# An antibody Fv against an archaeal OB-fold protein

The surface covered by this antibody Fv ran across several β-strands, their connecting loops and an adjoining helical region, mixing hydrophobic side chains with glycines and charged groups. It belonged to an OB-fold nucleic acid binding domain protein from Euryarchaeota.

Target sequence: MPDRFTKSPFKKVKIKEIPNEKYVSVVGAIIKKDRNDILLDDGTGQIEVVFGEDITFKEGDIVRVFGVAISGSLKGELIQDMSELDIKLYRESFDKIKSLYYK

Starting Fv: VH: EVQLVQSGAEVKKPGSSVKVSCKASGGTFSRMAFSWVRQAPGQGLEWMGGISPFFVVANYAQKFQGRVTITADESTSTAYMELSSLRSEDTAVYYCARSEHSFYADIDSWGQGTLVTVSS VL: NFMLTQPHSVSESPGKTVTISCTRSSGSIGRQPVYWYQQRPGSAPTTVIYRHSERPSGVPDRFSGSIDSSSNSASLTISGLKTEDEADYYCQSFDSSTREVVFGGGTKLTVL

The predicted pose of the binder on its target:
Amino acid sequence: MPDRFTKSPFKKVKIKEIPNEKYVSVVGAIIKKDRNDILLDDGTGQIEVVFGEDITFKEGDIVRVFGVAISGSLKGELIQDMSELDIKLYRESFDKIKSLYYK
Amino acid sequence: EVQLVQSGAEVKKPGSSVKVSCKASGGTFSRMAFSWVRQAPGQGLEWMGGISPFFVVANYAQKFQGRVTITADESTSTAYMELSSLRSEDTAVYYCARSEHSFYADIDSWGQGTLVTVSS
Amino acid sequence: NFMLTQPHSVSESPGKTVTISCTRSSGSIGRQPVYWYQQRPGSAPTTVIYRHSERPSGVPDRFSGSIDSSSNSASLTISGLKTEDEADYYCQSFDSSTREVVFGGGTKLTVL
């Protein structure tokens, strides 16, 4: 049953458009960090992301967070370094996906 | 250290438009974000909007939505704010302010301000 | 949509300590970073506090920021007041519902 287990449930979104109780991924800057919580900012808004464990990232880092929106916060499941993000490719990829799914 | 130099003072008639420039130096422009903040004579600071070329977003305070346009030109390292349909109450000093990546983040540099006077 | 309320003016003598309050009318003060700006007459603002309590490079350690969740307010405290501290001070935060930057009304500090 590989198809059942290979689907990616995480939809790439901007913070202002995070759907409630959906699995999402967001790229943004860490604005504030408190223990294992961060405030993530992608230029469209800010959202608190709560992780179950301490994270090693710091304020100012560009990261991708995978998680689920719960009660106005994001329950973080994974966080990745995006310090070498190709902004042009990211912009083009997001716009194409947005055009395909939000028309 | 990022330095911001704004265009000179302007006198405008009601109903016209003004476009203020903000030239950045001393950093990587594609990683900068800009806010525009105005201050009427004797009044406090008022956020108008911002732009993040890095995140490819712009946003505006609801009060100015439809009258303000904020743009950025990487080739000249310059941010712009254009305010249309000017009224006398738009007389103010207009500041640009710079943050890294997002205009909601730490403002670490301010322009010198541009006085715009709207009078008949 | 919320307001940040500051006292209109405060005054204190050189060498003393002053605290300027910034009260948020709705939503928790601690959910979004609070910033403080100093503006001397005729000058552009400068940032004196990042994200509640962090000092930018070059800002003296006699400037400090804090939040108090019980009063839903932020405070800027300036100890060892100097005449050069005479300025207008603004707090600023973010309104997540409108996605707008919100400034307080400003406080004129007089050093007598």

All structures and binding effects described here were computed, not measured. Numbering is sequential along each chain and follows no antibody scheme. Binder residues are marked heavy or light, and all others belong to the target. Each design was made from, and compared with, the best one so far, called the baseline.

## Heavy phenylalanine 54 to tryptophan

In CDR-H2, heavy Phe54 rested against the target's Ile62 and Ile87. The predicted consequence of mutating it to tryptophan was weakened binding. The variant could not be placed reliably on the target, so crowding by the larger ring was only a possible explanation. The starting design remained the baseline.

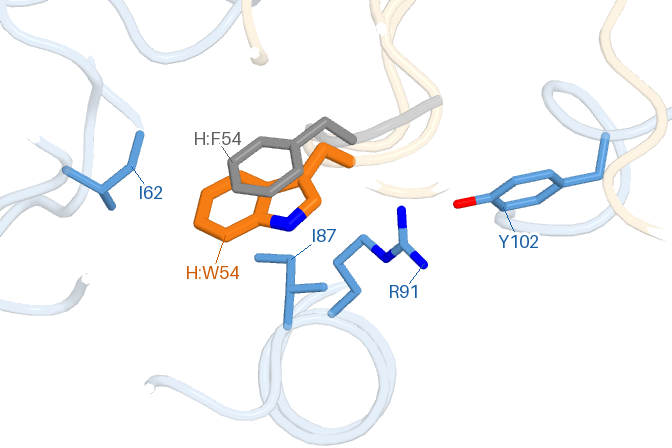
Heavy phenylalanine 54 to tryptophan, with the old side chain in gray, the new one in orange, and target Ile62, Ile87, Arg91 and Tyr102 in blue. Throughout, dashed lines are the polar contacts of just the one model drawn; a bond that most other predictions lack is treated as absent in the text.

## Light tyrosine 35 to phenylalanine

This mutation removed the hydroxyl from light Tyr35, a CDR-L1 residue with no persistent target contact. The computed verdict was a roughly equivalent binder. Phenylalanine did not engage the target either, which probably explained the tolerance, although light Arg99 gained contact with Thr44. The mutation was not kept.

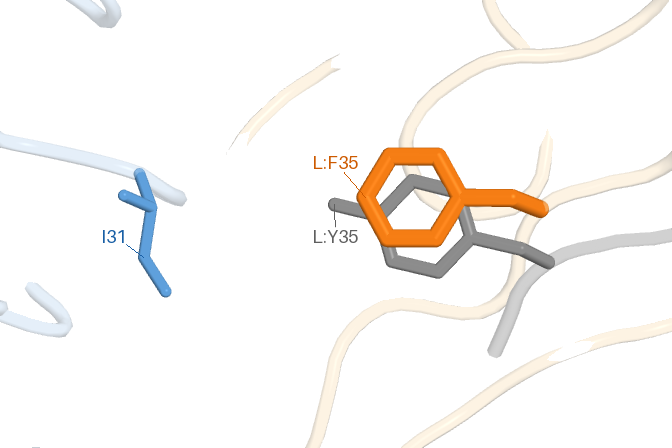
Light tyrosine 35 to phenylalanine, shown with target Ile31.

## Heavy valine 56 to threonine

Heavy Val56, which lay against Arg91 from CDR-H2, became the similarly shaped but polar threonine. The variant was predicted to be about as good a binder as the baseline. Threonine made no lasting contact and heavy Val57 left Thr44, while heavy Phe55 reached Ala29 and light Arg99 settled against Thr44 and Gly45. These gains and losses may have balanced, and the baseline stood.

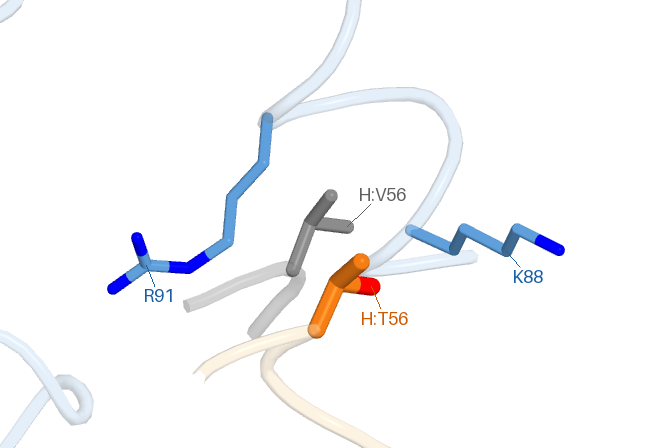
Heavy valine 56 to threonine, shown with target Lys88 and Arg91.

## Heavy proline 53 to isoleucine

Heavy Pro53 in CDR-H2, whose backbone hydrogen-bonded to Arg91, was changed to isoleucine. The variant's modelled affinity was higher than the baseline's. Isoleucine itself had no consistent target contact; nearby, heavy Phe55 gained Ala29 and heavy Val57 lost Thr44. Both shifts had also occurred in the preceding design, so the contacts did not explain the result. Removing proline's backbone constraint may have let the loop sit more comfortably. This design became the baseline.

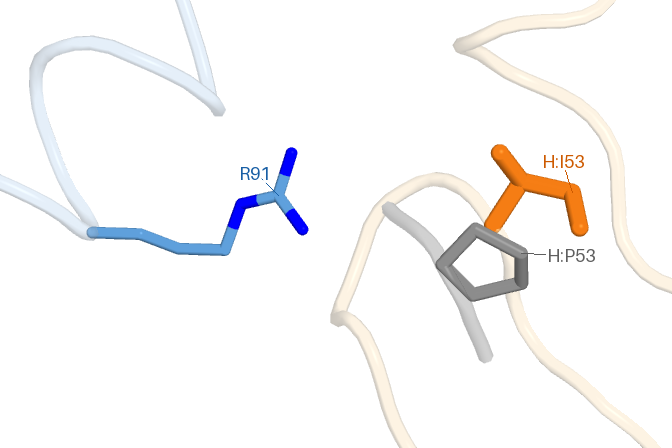
Heavy proline 53 to isoleucine, shown with target Arg91.

## Heavy phenylalanine 54 to leucine and heavy histidine 101 to tryptophan

Heavy Phe54 now touched Ile62, Leu85 and Ile87, while heavy His101 in CDR-H3 also met Ile62. Introducing leucine and tryptophan, respectively, lowered the predicted affinity. Leucine contacted Ile62, Ile87 and Tyr90, and its backbone hydrogen-bonded to Arg91, as did that of heavy Ile53. Tryptophan covered Ile62 and Ala29, while heavy Phe55 lost Ala29. Either the missing phenyl ring or competition from the bulky indole could have been responsible. Neither mutation was retained.

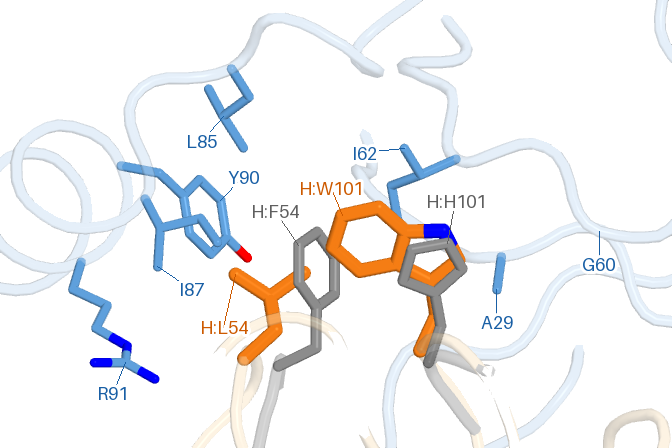
Heavy phenylalanine 54 to leucine and heavy histidine 101 to tryptophan, shown with target Ala29, Ile62, Ile87, Tyr90 and Arg91.

## Heavy phenylalanine 55 to leucine

Heavy Phe55 in CDR-H2 lay over Gly28, Ala29 and Asp42. Replacing it with leucine resulted in greatly weakened binding in the prediction. No dependable bound arrangement emerged. Glycine and alanine leave the backbone accessible to a flat ring, and branched leucine was presumably a poor match for such a surface. Phenylalanine stayed.

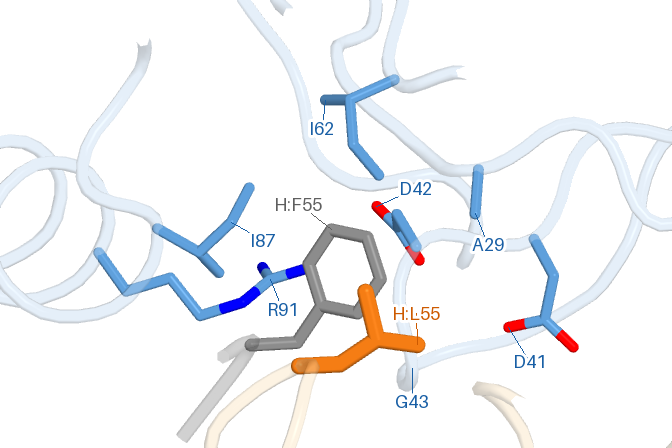
Heavy phenylalanine 55 to leucine, shown with target Ala29, Asp42, Gly43 and Ile62.

## Heavy phenylalanine 55 to arginine

The same ring over Gly28, Ala29 and Asp42 was next exchanged for arginine. The predicted verdict was a severely impaired binder. Again the complex could not be modelled with confidence. Any attraction to the nearby aspartates apparently failed to repay the loss of the ring and the cost of burying a charge. The baseline was unchanged.

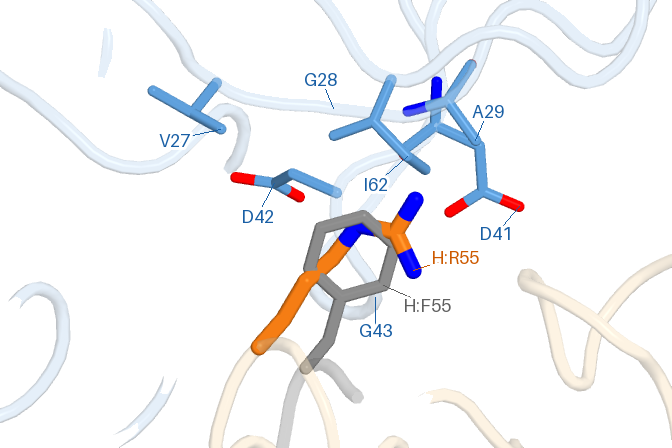
Heavy phenylalanine 55 to arginine, shown with target Gly28, Ala29, Asp41 and Asp42.

## Heavy phenylalanine 55 to methionine

Methionine then replaced heavy Phe55 at its site on Gly28, Ala29 and Asp42. This variant was computed to be a worse binder than the baseline and was set aside. It held Ala29 and Asp42 but lost Gly28. The penalty was smaller than with leucine or arginine, suggesting that a flexible, unbranched, nonpolar chain could partly imitate the ring.

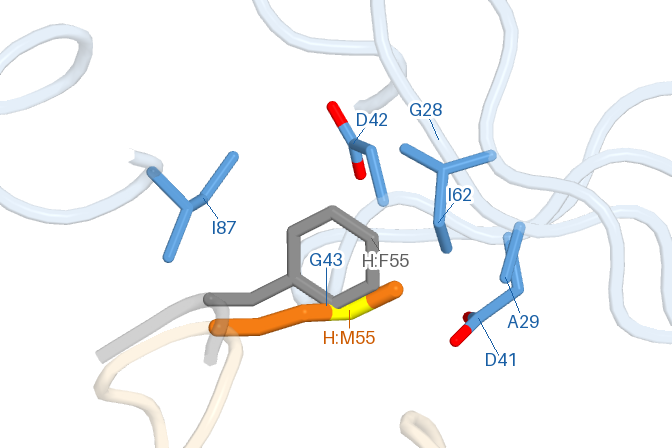
Heavy phenylalanine 55 to methionine, shown with target Gly28, Ala29 and Asp42.

## Heavy phenylalanine 54 to isoleucine

Heavy Phe54, in contact with Ile62, Leu85 and Ile87, was mutated to isoleucine. The expected affinity came out lower than the baseline's. Of those partners, only Ile87 remained. Together with the tryptophan and leucine designs, this suggested that hydrophobicity alone was insufficient and that the patch suited the reach and shape of phenylalanine, which was kept.

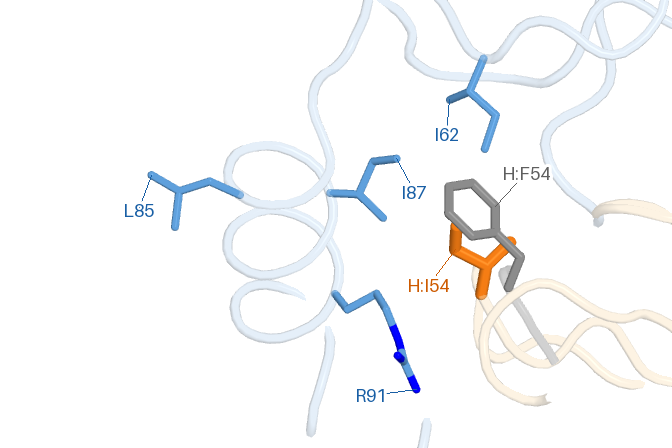
Heavy phenylalanine 54 to isoleucine, shown with target Ile62, Leu85 and Ile87.

## Light arginine 99 to histidine

Light Arg99 in CDR-L3 donated a hydrogen bond to the backbone of Thr44. Introducing histidine raised the predicted affinity. The new ring leaned on Lys16, and the Fv shifted on the target. Heavy Tyr104 gained Thr44 and Gly45, heavy Phe55 traded Ala29 for Asp41, and light Arg51 lost its packing against Glu59. Less positive charge near Lys16 may have helped, though that effect could not be separated from the repositioning. This design, still carrying heavy Ile53, became the baseline.

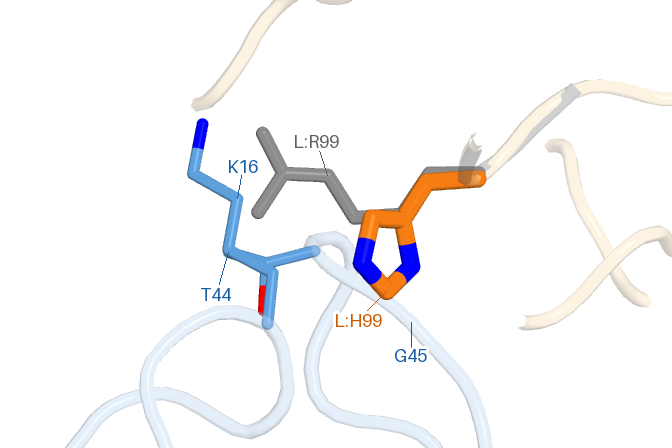
Light arginine 99 to histidine, with the old binder laid onto the new pose, shown with target Lys16, Thr44 and Gly45.

## Heavy valine 57 to threonine

Heavy Val57 in CDR-H2 sat against Gly43. Its mutation to threonine left predicted binding essentially preserved. Threonine met the same glycine, suggesting that a small branched side chain sufficed with or without a hydroxyl. The baseline kept valine.

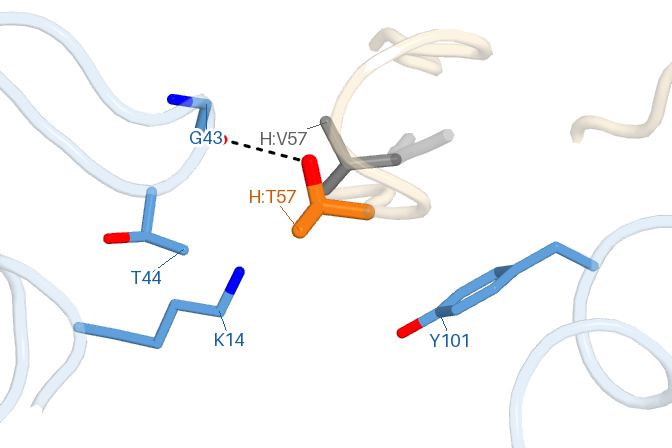
Heavy valine 57 to threonine, shown with target Lys14, Gly43, Thr44 and Tyr101.

## Light phenylalanine 94 to histidine

Light Phe94 in CDR-L3, which covered Gly45 and Gln46, was changed to histidine. The modelled verdict was a comparable binder. Histidine covered the same residues, so this fairly polar surface seemed to accept either flat ring. The mutation was not carried forward.

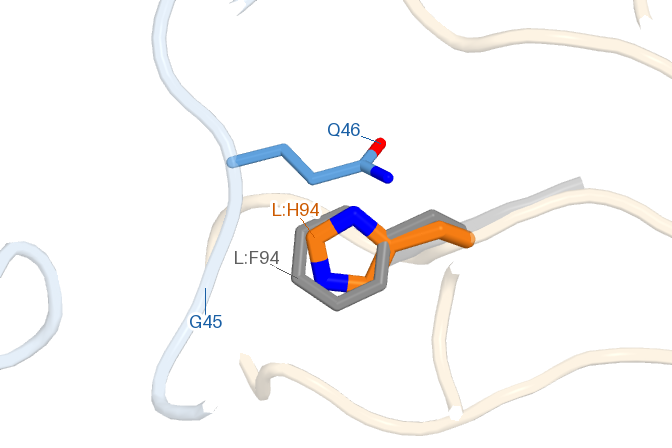
Light phenylalanine 94 to histidine, shown with target Gly45 and Gln46.

## Heavy histidine 101 to proline and light histidine 99 to arginine

Heavy His101, which touched Ile62, became proline, while light His99, which touched Lys16, reverted to arginine. The variant was predicted to be a better binder than the baseline and took its place.

Proline fitted against Ala29 and Gly60. Arginine formed a salt bridge with Asp41, hydrogen-bonded to the Gly43 backbone and lay along Gly43 and Thr44. Heavy Phe54 gained Tyr90, heavy Phe55 exchanged Asp41 and Gly43 for Val27 and Ala29, and heavy Ser102 lost its hydrogen bond to Asp41.

The contributions of the two mutations to this step were not separated. However, only heavy Pro101 distinguished this design from the earlier heavy Ile53 baseline, which indicated that proline was favorable when light Arg99 was present. Its compact ring may have shaped CDR-H3 and left neighboring residues room to settle.

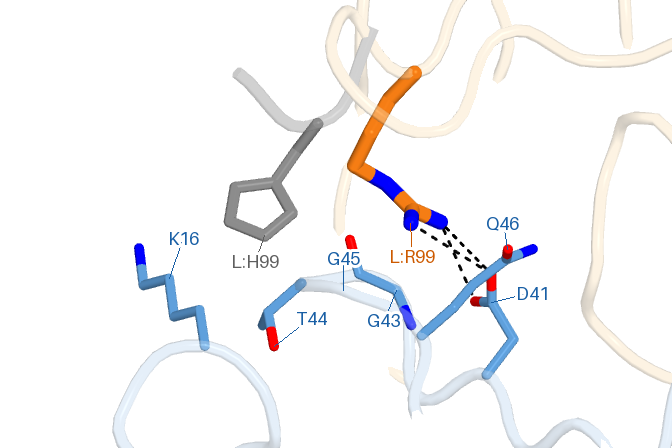
Light histidine 99 to arginine, shown with target Lys16, Asp41, Gly43 and Thr44.

## Heavy valine 57 to threonine and heavy serine 102 to alanine

Threonine again replaced heavy Val57 beside Gly43, and alanine replaced heavy Ser102 in CDR-H3, by now without a regular target partner. The computed affinity appeared about the same as the baseline's. Threonine retained Gly43, and alanine only grazed Ile62. With its bond to Asp41 already gone, the serine hydroxyl was probably dispensable. Neither mutation was adopted.

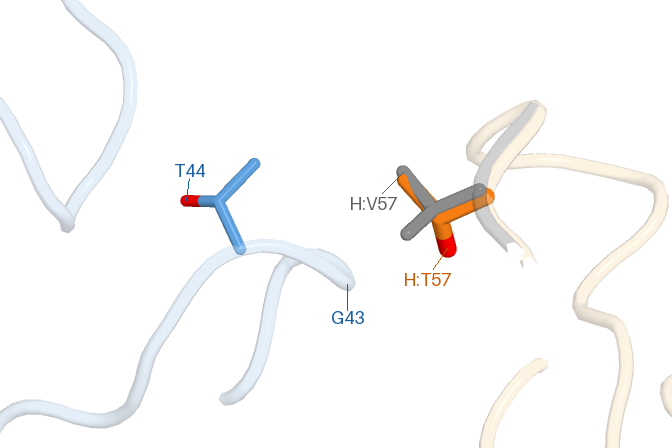
Heavy valine 57 to threonine, shown with target Gly43 and Thr44.

## Heavy proline 101 to histidine and light arginine 51 to glycine

Heavy Pro101 contacted Ala29 and Gly60, while light Arg51 in CDR-L2 held Glu59 through packing, a salt bridge and a hydrogen bond to its backbone. Introducing histidine and glycine, respectively, lowered the modelled affinity.

Histidine touched Ile62 and hydrogen-bonded to the Gly60 backbone, but glycine scarcely reached Glu59. The Fv shifted, giving heavy Arg31 and heavy Phe55 new contacts. Meanwhile heavy Ile53 and heavy Phe54 lost their backbone bonds to Arg91, and the latter left Tyr90. Losing the proline and the salt bridge may both have mattered, but their shares were unresolved. The baseline stood.

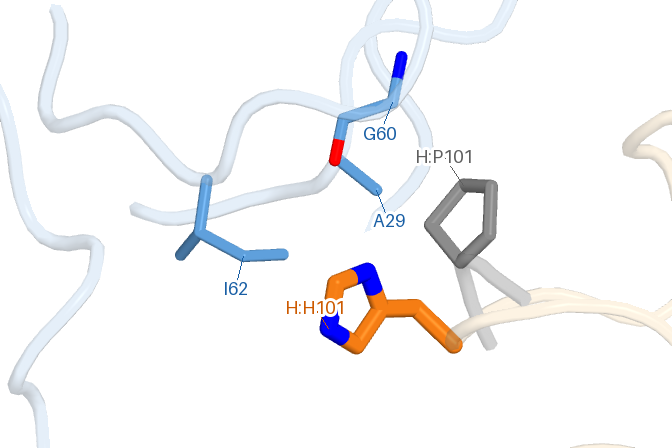
Heavy proline 101 to histidine, shown with target Ala29, Gly60 and Ile62.

## Heavy alanine 58 to leucine

Heavy Ala58 in CDR-H2 abutted Tyr101 in the target's helical region. The predicted consequence of enlarging it to leucine was weakened binding. Leucine still met the tyrosine, and heavy Glu74 gained a salt bridge with Lys98, so the contacts offered no clear explanation. Alanine was retained.

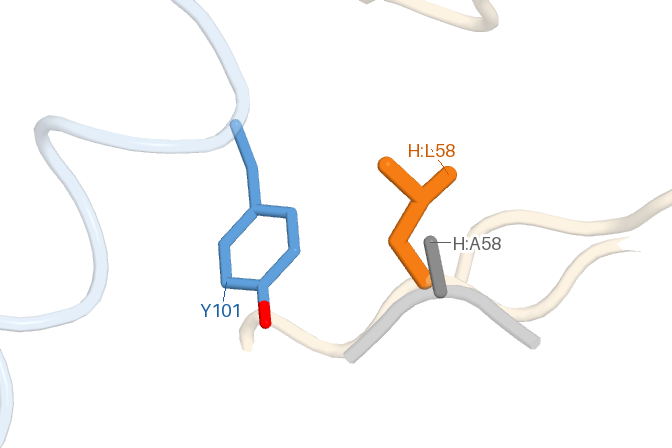
Heavy alanine 58 to leucine, shown with target Tyr101.

## The final design

The best design overall carried heavy proline 53 to isoleucine and heavy histidine 101 to proline, with light Arg99 as at the start. It was predicted to bind far better than the starting Fv, and its interface was modelled with confidence.

Final Fv: VH: EVQLVQSGAEVKKPGSSVKVSCKASGGTFSRMAFSWVRQAPGQGLEWMGGISIFFVVANYAQKFQGRVTITADESTSTAYMELSSLRSEDTAVYYCARSEPSFYADIDSWGQGTLVTVSS VL: NFMLTQPHSVSESPGKTVTISCTRSSGSIGRQPVYWYQQRPGSAPTTVIYRHSERPSGVPDRFSGSIDSSSNSASLTISGLKTEDEADYYCQSFDSSTREVVFGGGTKLTVL

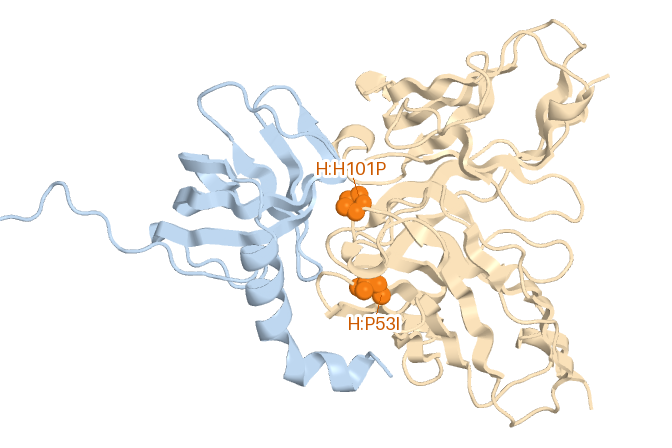
The whole final complex, with the target in pale blue, the binder in pale orange and the side chains that differ from the start as orange spheres.

## What the target wanted from a binder

The predictions favored adjacent phenylalanines in CDR-H2. Heavy Phe55, the most sensitive position tested, lay over Val27, Gly28, Ala29, Asp42 and Tyr90, while heavy Phe54 met Ile62, Ile87, Tyr90 and Arg91. Around them, the preferred residues were heavy Ile53, whose backbone finally bonded to Arg91 and Tyr102, compact heavy Pro101 against Ala29 and Gly60, and small heavy Ala58 against the target's Tyr101.

Complementary charges bordered this core, pairing light Arg51 with Glu59, light Arg99 with Asp41, and heavy Glu74 in the framework with Arg91. Their individual worth was not established, and light position 99 preferred histidine while heavy His101 was present. Conservative mutations at heavy 56, 57 and 102 and light 35 and 94 made little predicted difference.

The predictions argued most strongly against leucine or arginine at heavy 55. They also disfavored methionine there, tryptophan or isoleucine at heavy 54, leucine at heavy 58, and the pairings of heavy Leu54 with heavy Trp101 and heavy His101 with light Gly51.